# Shaping a nanobody against zebrafish cystatin 14b

The target is cystatin 14b, tandem duplicate 2, from Danio rerio. Its site combines helix leucines, strands bearing isoleucine, histidine and phenylalanine, and loops with both nonpolar and acidic residues.

Target sequence: MSEAKAGAWSNEAPVTLEVLKICLQVKETIQAKIPVNCDDFIPHTFRSQLVAGTNYLVKVFIAGDECAHVWIFQDLPCNGGKLTVPDVQFPKKFDDPLNLPKK

Starting nanobody: QVQLVESGGGLVQAGGSLRLSCAVSGRTDSIYDVGWFRQAPGKEREFVATIKWLVGLTLYADSVKGRFTISRDTAKNMVFLQMNSLKIEDTALYYCAVRVSPGGGSLRSPEYYDYWGQGTQVTVSS

Computed backbone of the complex, before any changes:
Amino acid sequence: MSEAKAGAWSNEAPVTLEVLKICLQVKETIQAKIPVNCDDFIPHTFRSQLVAGTNYLVKVFIAGDECAHVWIFQDLPCNGGKLTVPDVQFPKKFDDPLNLPKK
Amino acid sequence: QVQLVESGGGLVQAGGSLRLSCAVSGRTDSIYDVGWFRQAPGKEREFVATIKWLVGLTLYADSVKGRFTISRDTAKNMVFLQMNSLKIEDTALYYCAVRVSPGGGSLRSPEYYDYWGQGTQVTVSS
């Protein structure tokens, strides 16, 4: 398969209703990758990128003063719009920039 | 360049209810989070509740869960705090606060919020 052409990443923005719904659909998957009890689950900000599907990078408030940076991939509608969670970075500080994952 | 005005405070008997309002005005195109904090005499400012503006997700201090409800009216740029089953220890000056910048910080921390109101007094008597 040749290289897929990717769109630019959006600037960091507050979570929308659409992004919230996506996060809630994979909430258990995200929490399973975090080694502490998640007393809170508050998607805070995000960035997105169009690929063959959509990449989301989401800053999620988890517990106490700790957050996670979560990479979610949403597949194309023809593949059922399936969601996967390729990466979860934890712990992150709330003021840590929402950086792209390593290539 | 953002102003917040709290209202609805007053004197109420223990077990009673009170509804606080916060009007947000000025440059309101970037409201991200609006929270309520309180400060009793001789104590530090304490987190009460916050609401994420666009999505309506809420976060509460443990001491008020089940008794207080935060809500917002995005059309009127208003935030409300419904306080039920009030206790004497809820007596405090209540402030609303707003975050208008993107990025990190604890929703529970006063330092996260960019602008503050002057506060409205809530006094709960026996």
């Amino acid at each position: 398969m040749s290289e897929a052409k990717a769109g630019a990443w959006s600037n960091e923005a507050p979570v929308t209703l659409e992004v919230l719904k996506i996060c809630l659909q994979v909430k258990e998957t995200i929490q399973a990758k975090i080694p502490v009890n998640c007393d809170d689950f508050i998607p805070h900000t995000f960035r997105s990128q169009l690929v063959a599907g959509t990449n989301y990078l989401v800053k999620v408030f988890i517990a106490g003063d700790e957050c996670a940076h979560v990479w979610i991939f949403q597949d194309l509608p023809c593949n059922g719009g399936k969601l996967t969670v390729p990466d979860v970075q934890f712990p992150k500080k709330f003021d840590d920039p929402l950086n792209l994952p390593k290539k | 360049q953002v102003q917040l005005v709290e209202s609805g405070g007053g004197l109420v008997q223990a077990g009673g209810s009170l509804r606080l309002s916060c009007a947000v005005s000025g440059r309101t195109d970037s409201i991200y989070d609006v929270g309520w904090f309180r400060q009793a005499p001789g104590k530090e400012r304490e987190f009460v509740a916050t609401i994420k503006w666009l999505v309506g997700l809420t976060l509460y201090a443990d001491s008020v869960k089940g008794r207080f409800t935060i809500s917002r009216d995005t059309a009127k740029n208003m935030v409300f705090l419904q306080m039920n089953s009030l206790k004497i220890e809820d007596t405090a000056l209540y402030y609303c606060a707003v975050r208008v910048s993107p990025g990190g910080g604890s929703l529970r921390s006063p330092e996260y919020y960019d602008y503050w109101g002057q506060g409205t007094q809530v006094t709960v008597s026996s």

All structures and binding outcomes here are computed predictions, not measurements. Numbering runs sequentially along each chain, rather than by an antibody scheme. Each variant is made from the working design, the best so far.

## 1. V55T

Is V55T bad news for predicted binding?

Result: Yes, it suffers greatly. The binder's Val55, in the CDR2 loop, rests against target Thr16, Leu17 and Leu20. Threonine replaces a methyl with a hydroxyl, which may cost nonpolar contact in this design, but the variant has no reliable pose.

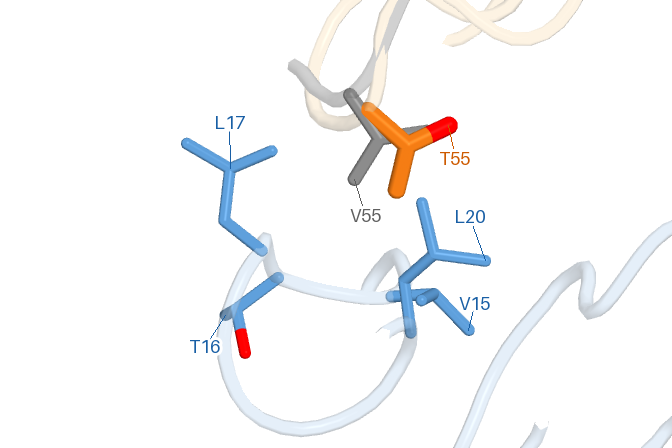
V55T overlaid on the earlier pose, with the old side chain gray, the new one orange, and target Val15, Thr16, Leu17 and Leu20 blue. Only one of the repeated predictions is pictured each time, with dashes for its possible hydrogen bonds; a bond that most other predictions lack is treated as absent in the text.

## 2. V55I and T58L

How does V55I with T58L stack up against the working design on modeled binding?

Result: Roughly level, so neither swap is kept. Binder Ile55 retains valine's contacts and adds target Val15. Binder position 58 only grazes target Ile42, before and after.

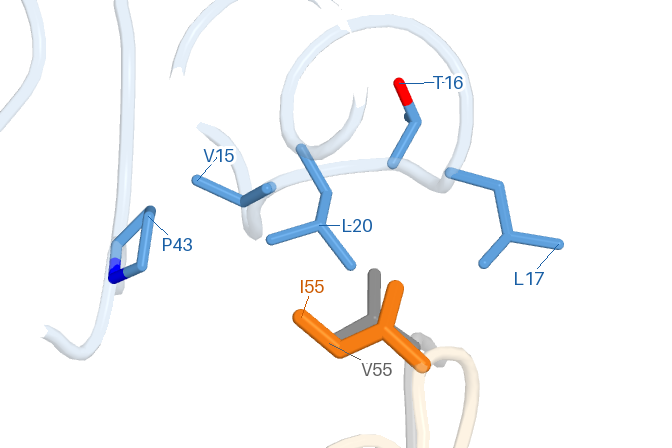
V55I beside target Val15, Thr16, Leu17, Leu20 and Pro43.

## 3. G104H and R108Y

Is the effect of G104H with R108Y on predicted affinity positive, negative or null?

Result: Strongly negative. In the binder's CDR3, Gly104 skims target Lys59, and Arg108 forms a salt bridge with target Asp40. Tyrosine lacks the charge for that bridge, but the new pose is uncertain and either swap could be responsible.

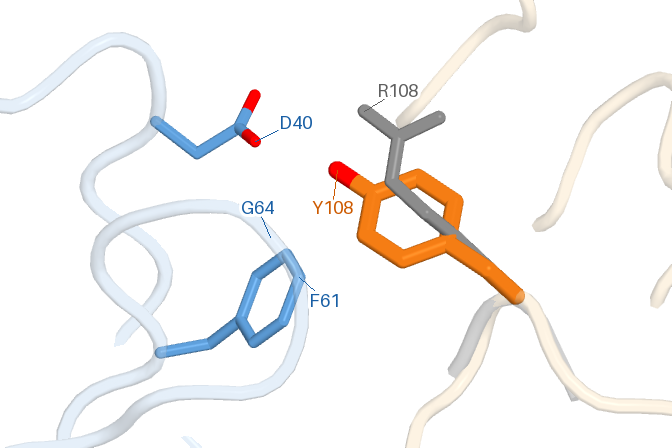
R108Y overlaid on the earlier pose, near target Asp40, Phe61 and Gly64.

## 4. V55F and G105W

Do V55F and G105W spell trouble for modeled binding?

Result: Yes, it falls sharply. Phenylalanine may crowd the target patch around Leu17, while tryptophan adds bulk where binder Gly105 brushes target Phe94 and Asp95. No dependable pose settles the matter.

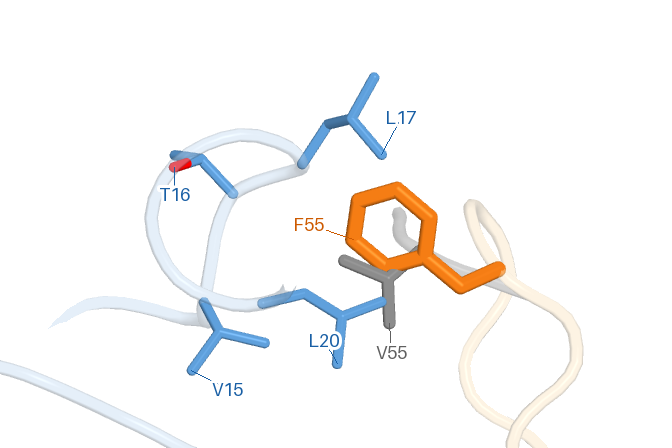
V55F beside target Val15, Thr16, Leu17 and Leu20.

## 5. K52Y and S106I

Where does K52Y with S106I stand on predicted binding?

Result: Far behind the working design. Binder Lys52 hydrogen-bonds to target His44, and binder Ser106 leans on target Phe94. Bulkier replacements may disturb either contact, though their placement is unresolved.

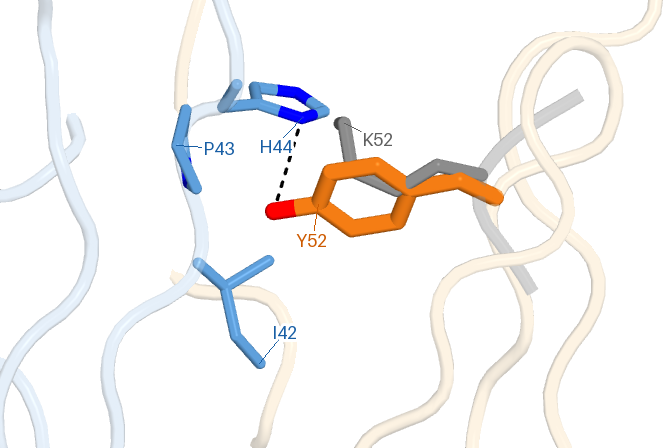
K52Y near target Ile42, Pro43 and His44.

## 6. L54I and V55T

Do L54I and V55T raise expected affinity, lower it or leave it alone?

Result: They lower it. Binder Leu54 lightly touches target Val15 and Leu17, next to Val55. The loss is milder than with V55T alone, but without a trustworthy pose the contacts cannot say why.

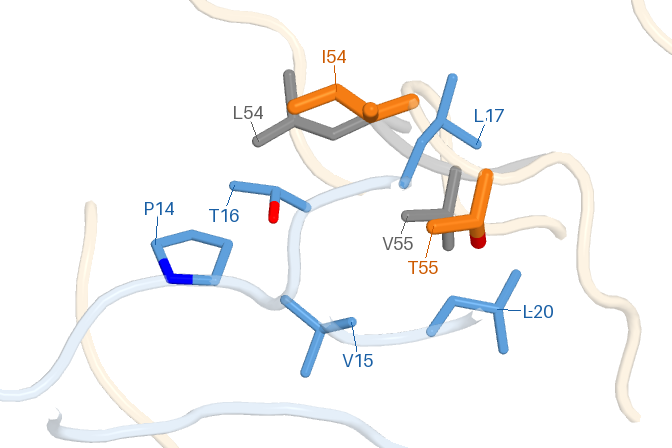
L54I and V55T near target Pro14, Val15, Thr16, Leu17 and Leu20.

## 7. L59I and Y112V

Is L59I with Y112V bad news for computed binding?

Result: Yes, very bad. Binder Leu59 lies against target Asp40 and Phe61, while binder Tyr112 just reaches target His44. Shifted branching or shorter reach could matter, but the variant cannot be placed reliably.

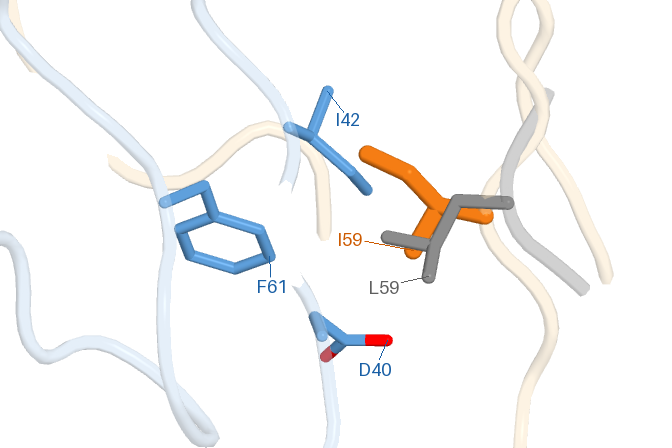
L59I beside target Asp40, Ile42 and Phe61.

## 8. Y32E and L57T

How does Y32E with L57T compare with the working design on predicted binding?

Result: Far behind it. Binder Tyr32, in CDR1, covers target Pro14, and binder Leu57 meets target Leu20 and Ile42. Both swaps offer smaller, more polar groups to nonpolar surfaces, a plausible cost, though the pose is unsettled.

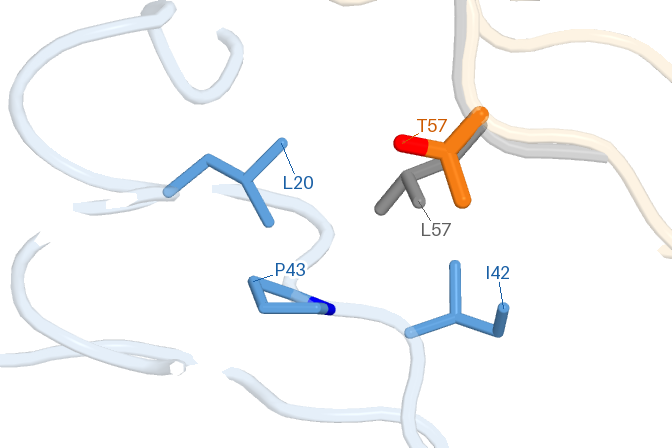
L57T overlaid on the earlier pose, near target Leu20, Ile42 and Pro43.

## 9. L59M and R108A

Is the modeled effect of L59M with R108A on affinity positive, negative or null?

Result: Heavily negative. Alanine cannot keep binder Arg108's salt bridge to target Asp40, and flexible methionine may sit less well against target Phe61. The pose is doubtful, and neither swap is isolated.

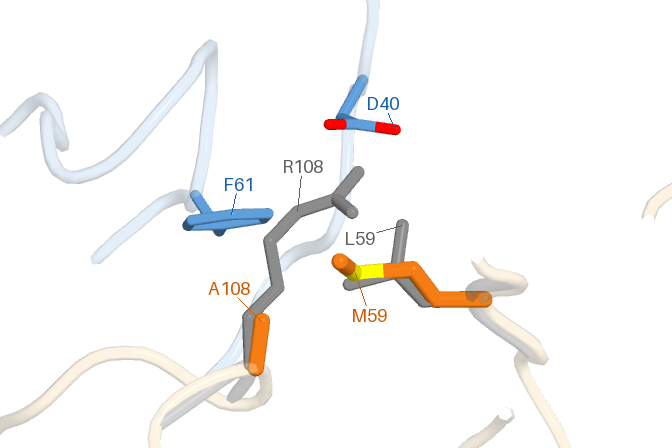
R108A and L59M overlaid on the earlier pose, near target Asp40 and Phe61.

## 10. K52L

Does K52L spell trouble for predicted binding?

Result: No, it rises, and this variant becomes the working design. Binder Leu52 gives up lysine's hydrogen bond to target His44 but nestles against both His44 and Ile42. Elsewhere, binder Asp33 gains a hydrogen bond to His44, binder Leu59 reaches Ile42, and the backbone of binder Gly104 hydrogen-bonds to target Glu12. A compact nonpolar side chain seems to suit this strand, with His44 finding another polar partner.

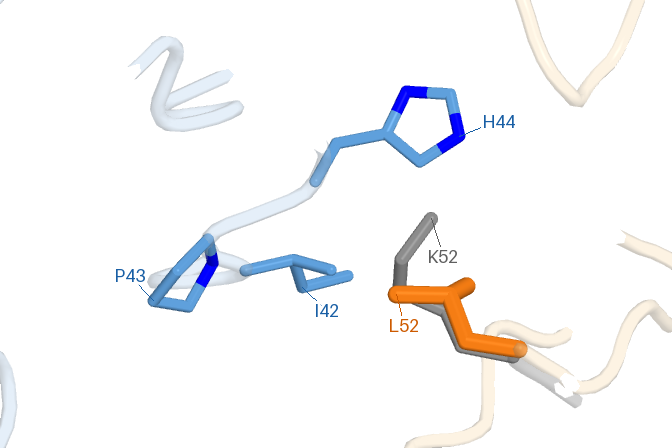
K52L near target Ile42, Pro43 and His44.

## 11. L52D

How does L52D stack up on modeled binding?

Result: Far behind the working design. Aspartate puts a short, charged group where binder Leu52 meets target Ile42 and His44. Burying that charge is probably costly, although no firm pose emerges.

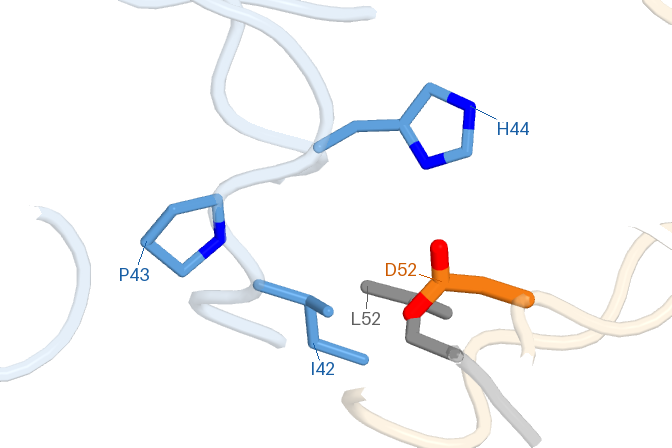
L52D near target Ile42, Pro43 and His44.

## 12. V55L and Y112T

Do V55L and Y112T move predicted affinity up, down or nowhere?

Result: Far down. In the working design, binder Tyr112 now presses against target His44 and hydrogen-bonds to it, and binder Val55 also reaches target Val15. Threonine may be too short, or leucine a poor fit; the new arrangement is uncertain.

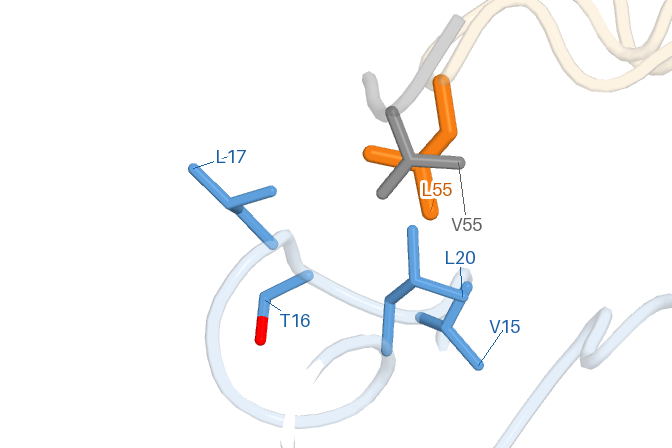
V55L beside target Val15, Thr16, Leu17 and Leu20.

## 13. S106T

Is S106T bad news for expected binding?

Result: Yes, it drops steeply. Binder Thr106 touches target Phe94 as serine does, but binder Gly104 loses its backbone bond to target Glu12. One extra methyl may be enough to shift CDR3.

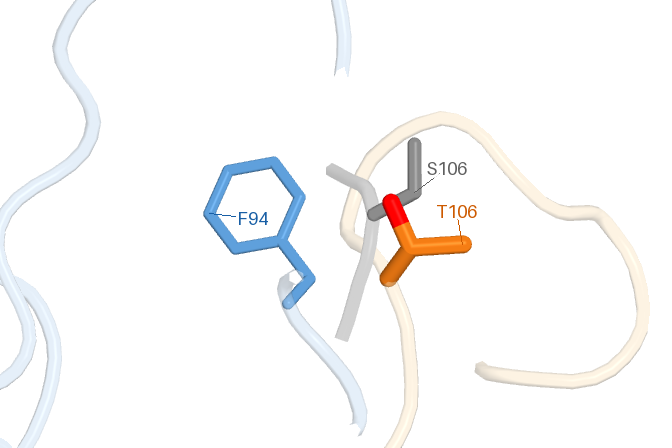
S106T beside target Phe94.

## 14. G105Y and R108H

Where does G105Y with R108H stand on computed binding?

Result: Behind the working design. Binder His108 meets target Phe94, giving up arginine's salt bridge to target Asp40 and hydrogen bond to the backbone of target Gly64. Binder position 105 still makes only glancing contact, and binder Gly104's bond to target Glu12 disappears. The polar losses probably outweigh the new packing.

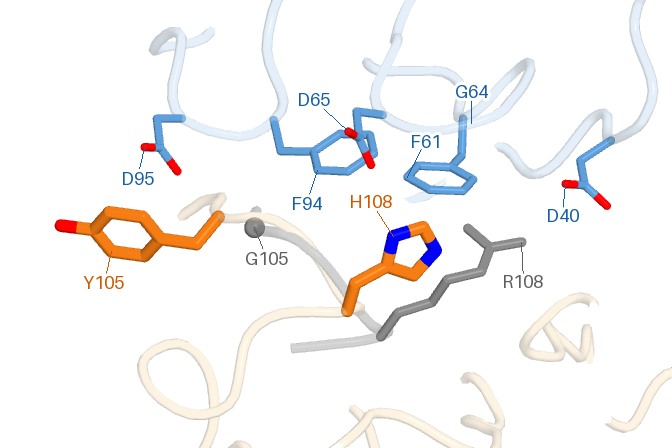
R108H and G105Y among target Asp40, Phe61, Gly64, Phe94 and Asp95.

## 15. Y112Q

Is the effect of Y112Q on predicted affinity positive, negative or null?

Result: Strongly negative. Binder Gln112 holds no lasting contact, whereas tyrosine both touches and hydrogen-bonds to target His44. Binder Gly104 and Arg108 also lose their bonds to target Glu12 and Gly64, suggesting that the ring helps position CDR3.

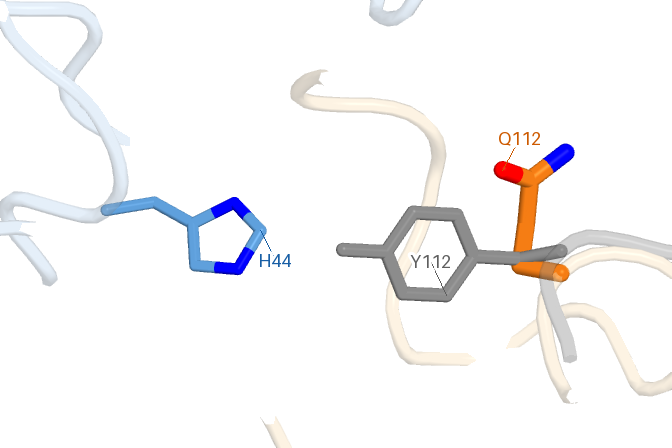
Y112Q near target His44.

## 16. Y32W and V55T

Do Y32W and V55T spell trouble for modeled binding?

Result: No, it improves, and both swaps join the working design. Binder Trp32 extends tyrosine's contact with target Pro14 to Ala13 and Thr45. Binder Thr55 keeps target Val15, Thr16 and Leu20 but drops Leu17, and binder Arg108 loses its bond to target Gly64. The broader ring is a plausible source of the gain, since V55T alone hurts the starting design, but the swaps arrive together and Leu52 is now present, so credit stays open.

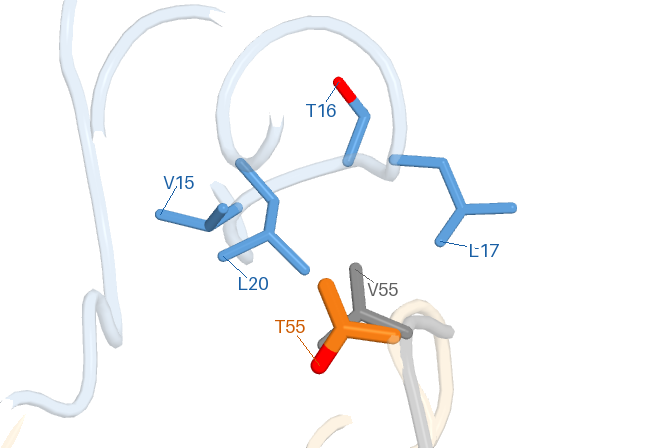
V55T beside target Val15, Thr16, Leu17 and Leu20.

## 17. W32L

How does W32L compare with the working design on predicted binding?

Result: Far behind it. Binder Leu32 reaches only target Pro14, and binder Thr55 slips off target Thr16, although binder Arg108 regains its bond to target Gly64. This surface appears to reward a broad aromatic ring.

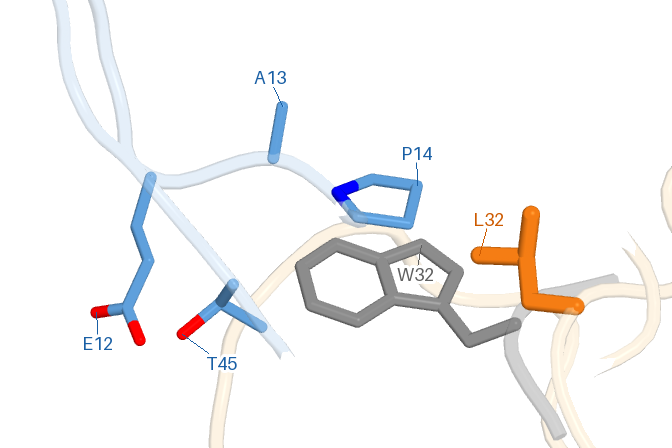
W32L near target Glu12, Ala13, Pro14 and Thr45.

## The resulting design

The best design carries Y32W, K52L and V55T. It is predicted to bind far better than the start, with a confidently modeled interface.

Final sequence: QVQLVESGGGLVQAGGSLRLSCAVSGRTDSIWDVGWFRQAPGKEREFVATILWLTGLTLYADSVKGRFTISRDTAKNMVFLQMNSLKIEDTALYYCAVRVSPGGGSLRSPEYYDYWGQGTQVTVSS

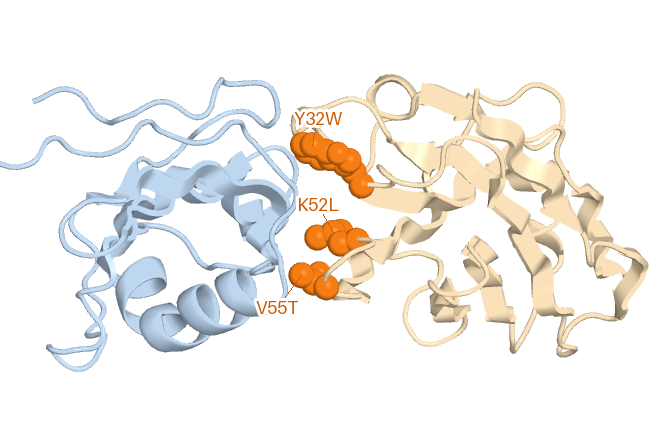
The final complex, with the target pale blue, the binder pale orange, and the Y32W, K52L and V55T side chains as orange spheres.

## What does this target want from a binder?

The predictions favor surrounding target His44, with binder Leu52 and Leu107 supplying nonpolar contact and binder Asp33 and Tyr112 supplying hydrogen bonds. They also favor tryptophan at binder position 32, spanning target Ala13, Pro14 and Thr45.

In CDR2, binder Leu54, Leu57 and Leu59 together cover target Pro14, Thr16, Leu20 and Ile42. Binder position 55 accepts beta-branched side chains: valine, isoleucine or, depending on the other swaps, threonine. In CDR3, the predictions favor keeping small residues, with Gly104 bonding to target Glu12 and Ser106 against target Phe94.

The clearest predicted liabilities in the binder are aspartate at 52, leucine at 32, threonine at 106 and glutamine at 112. Replacing Arg108 or adding bulk at 104 or 105 also looks risky, though that evidence comes only from paired swaps.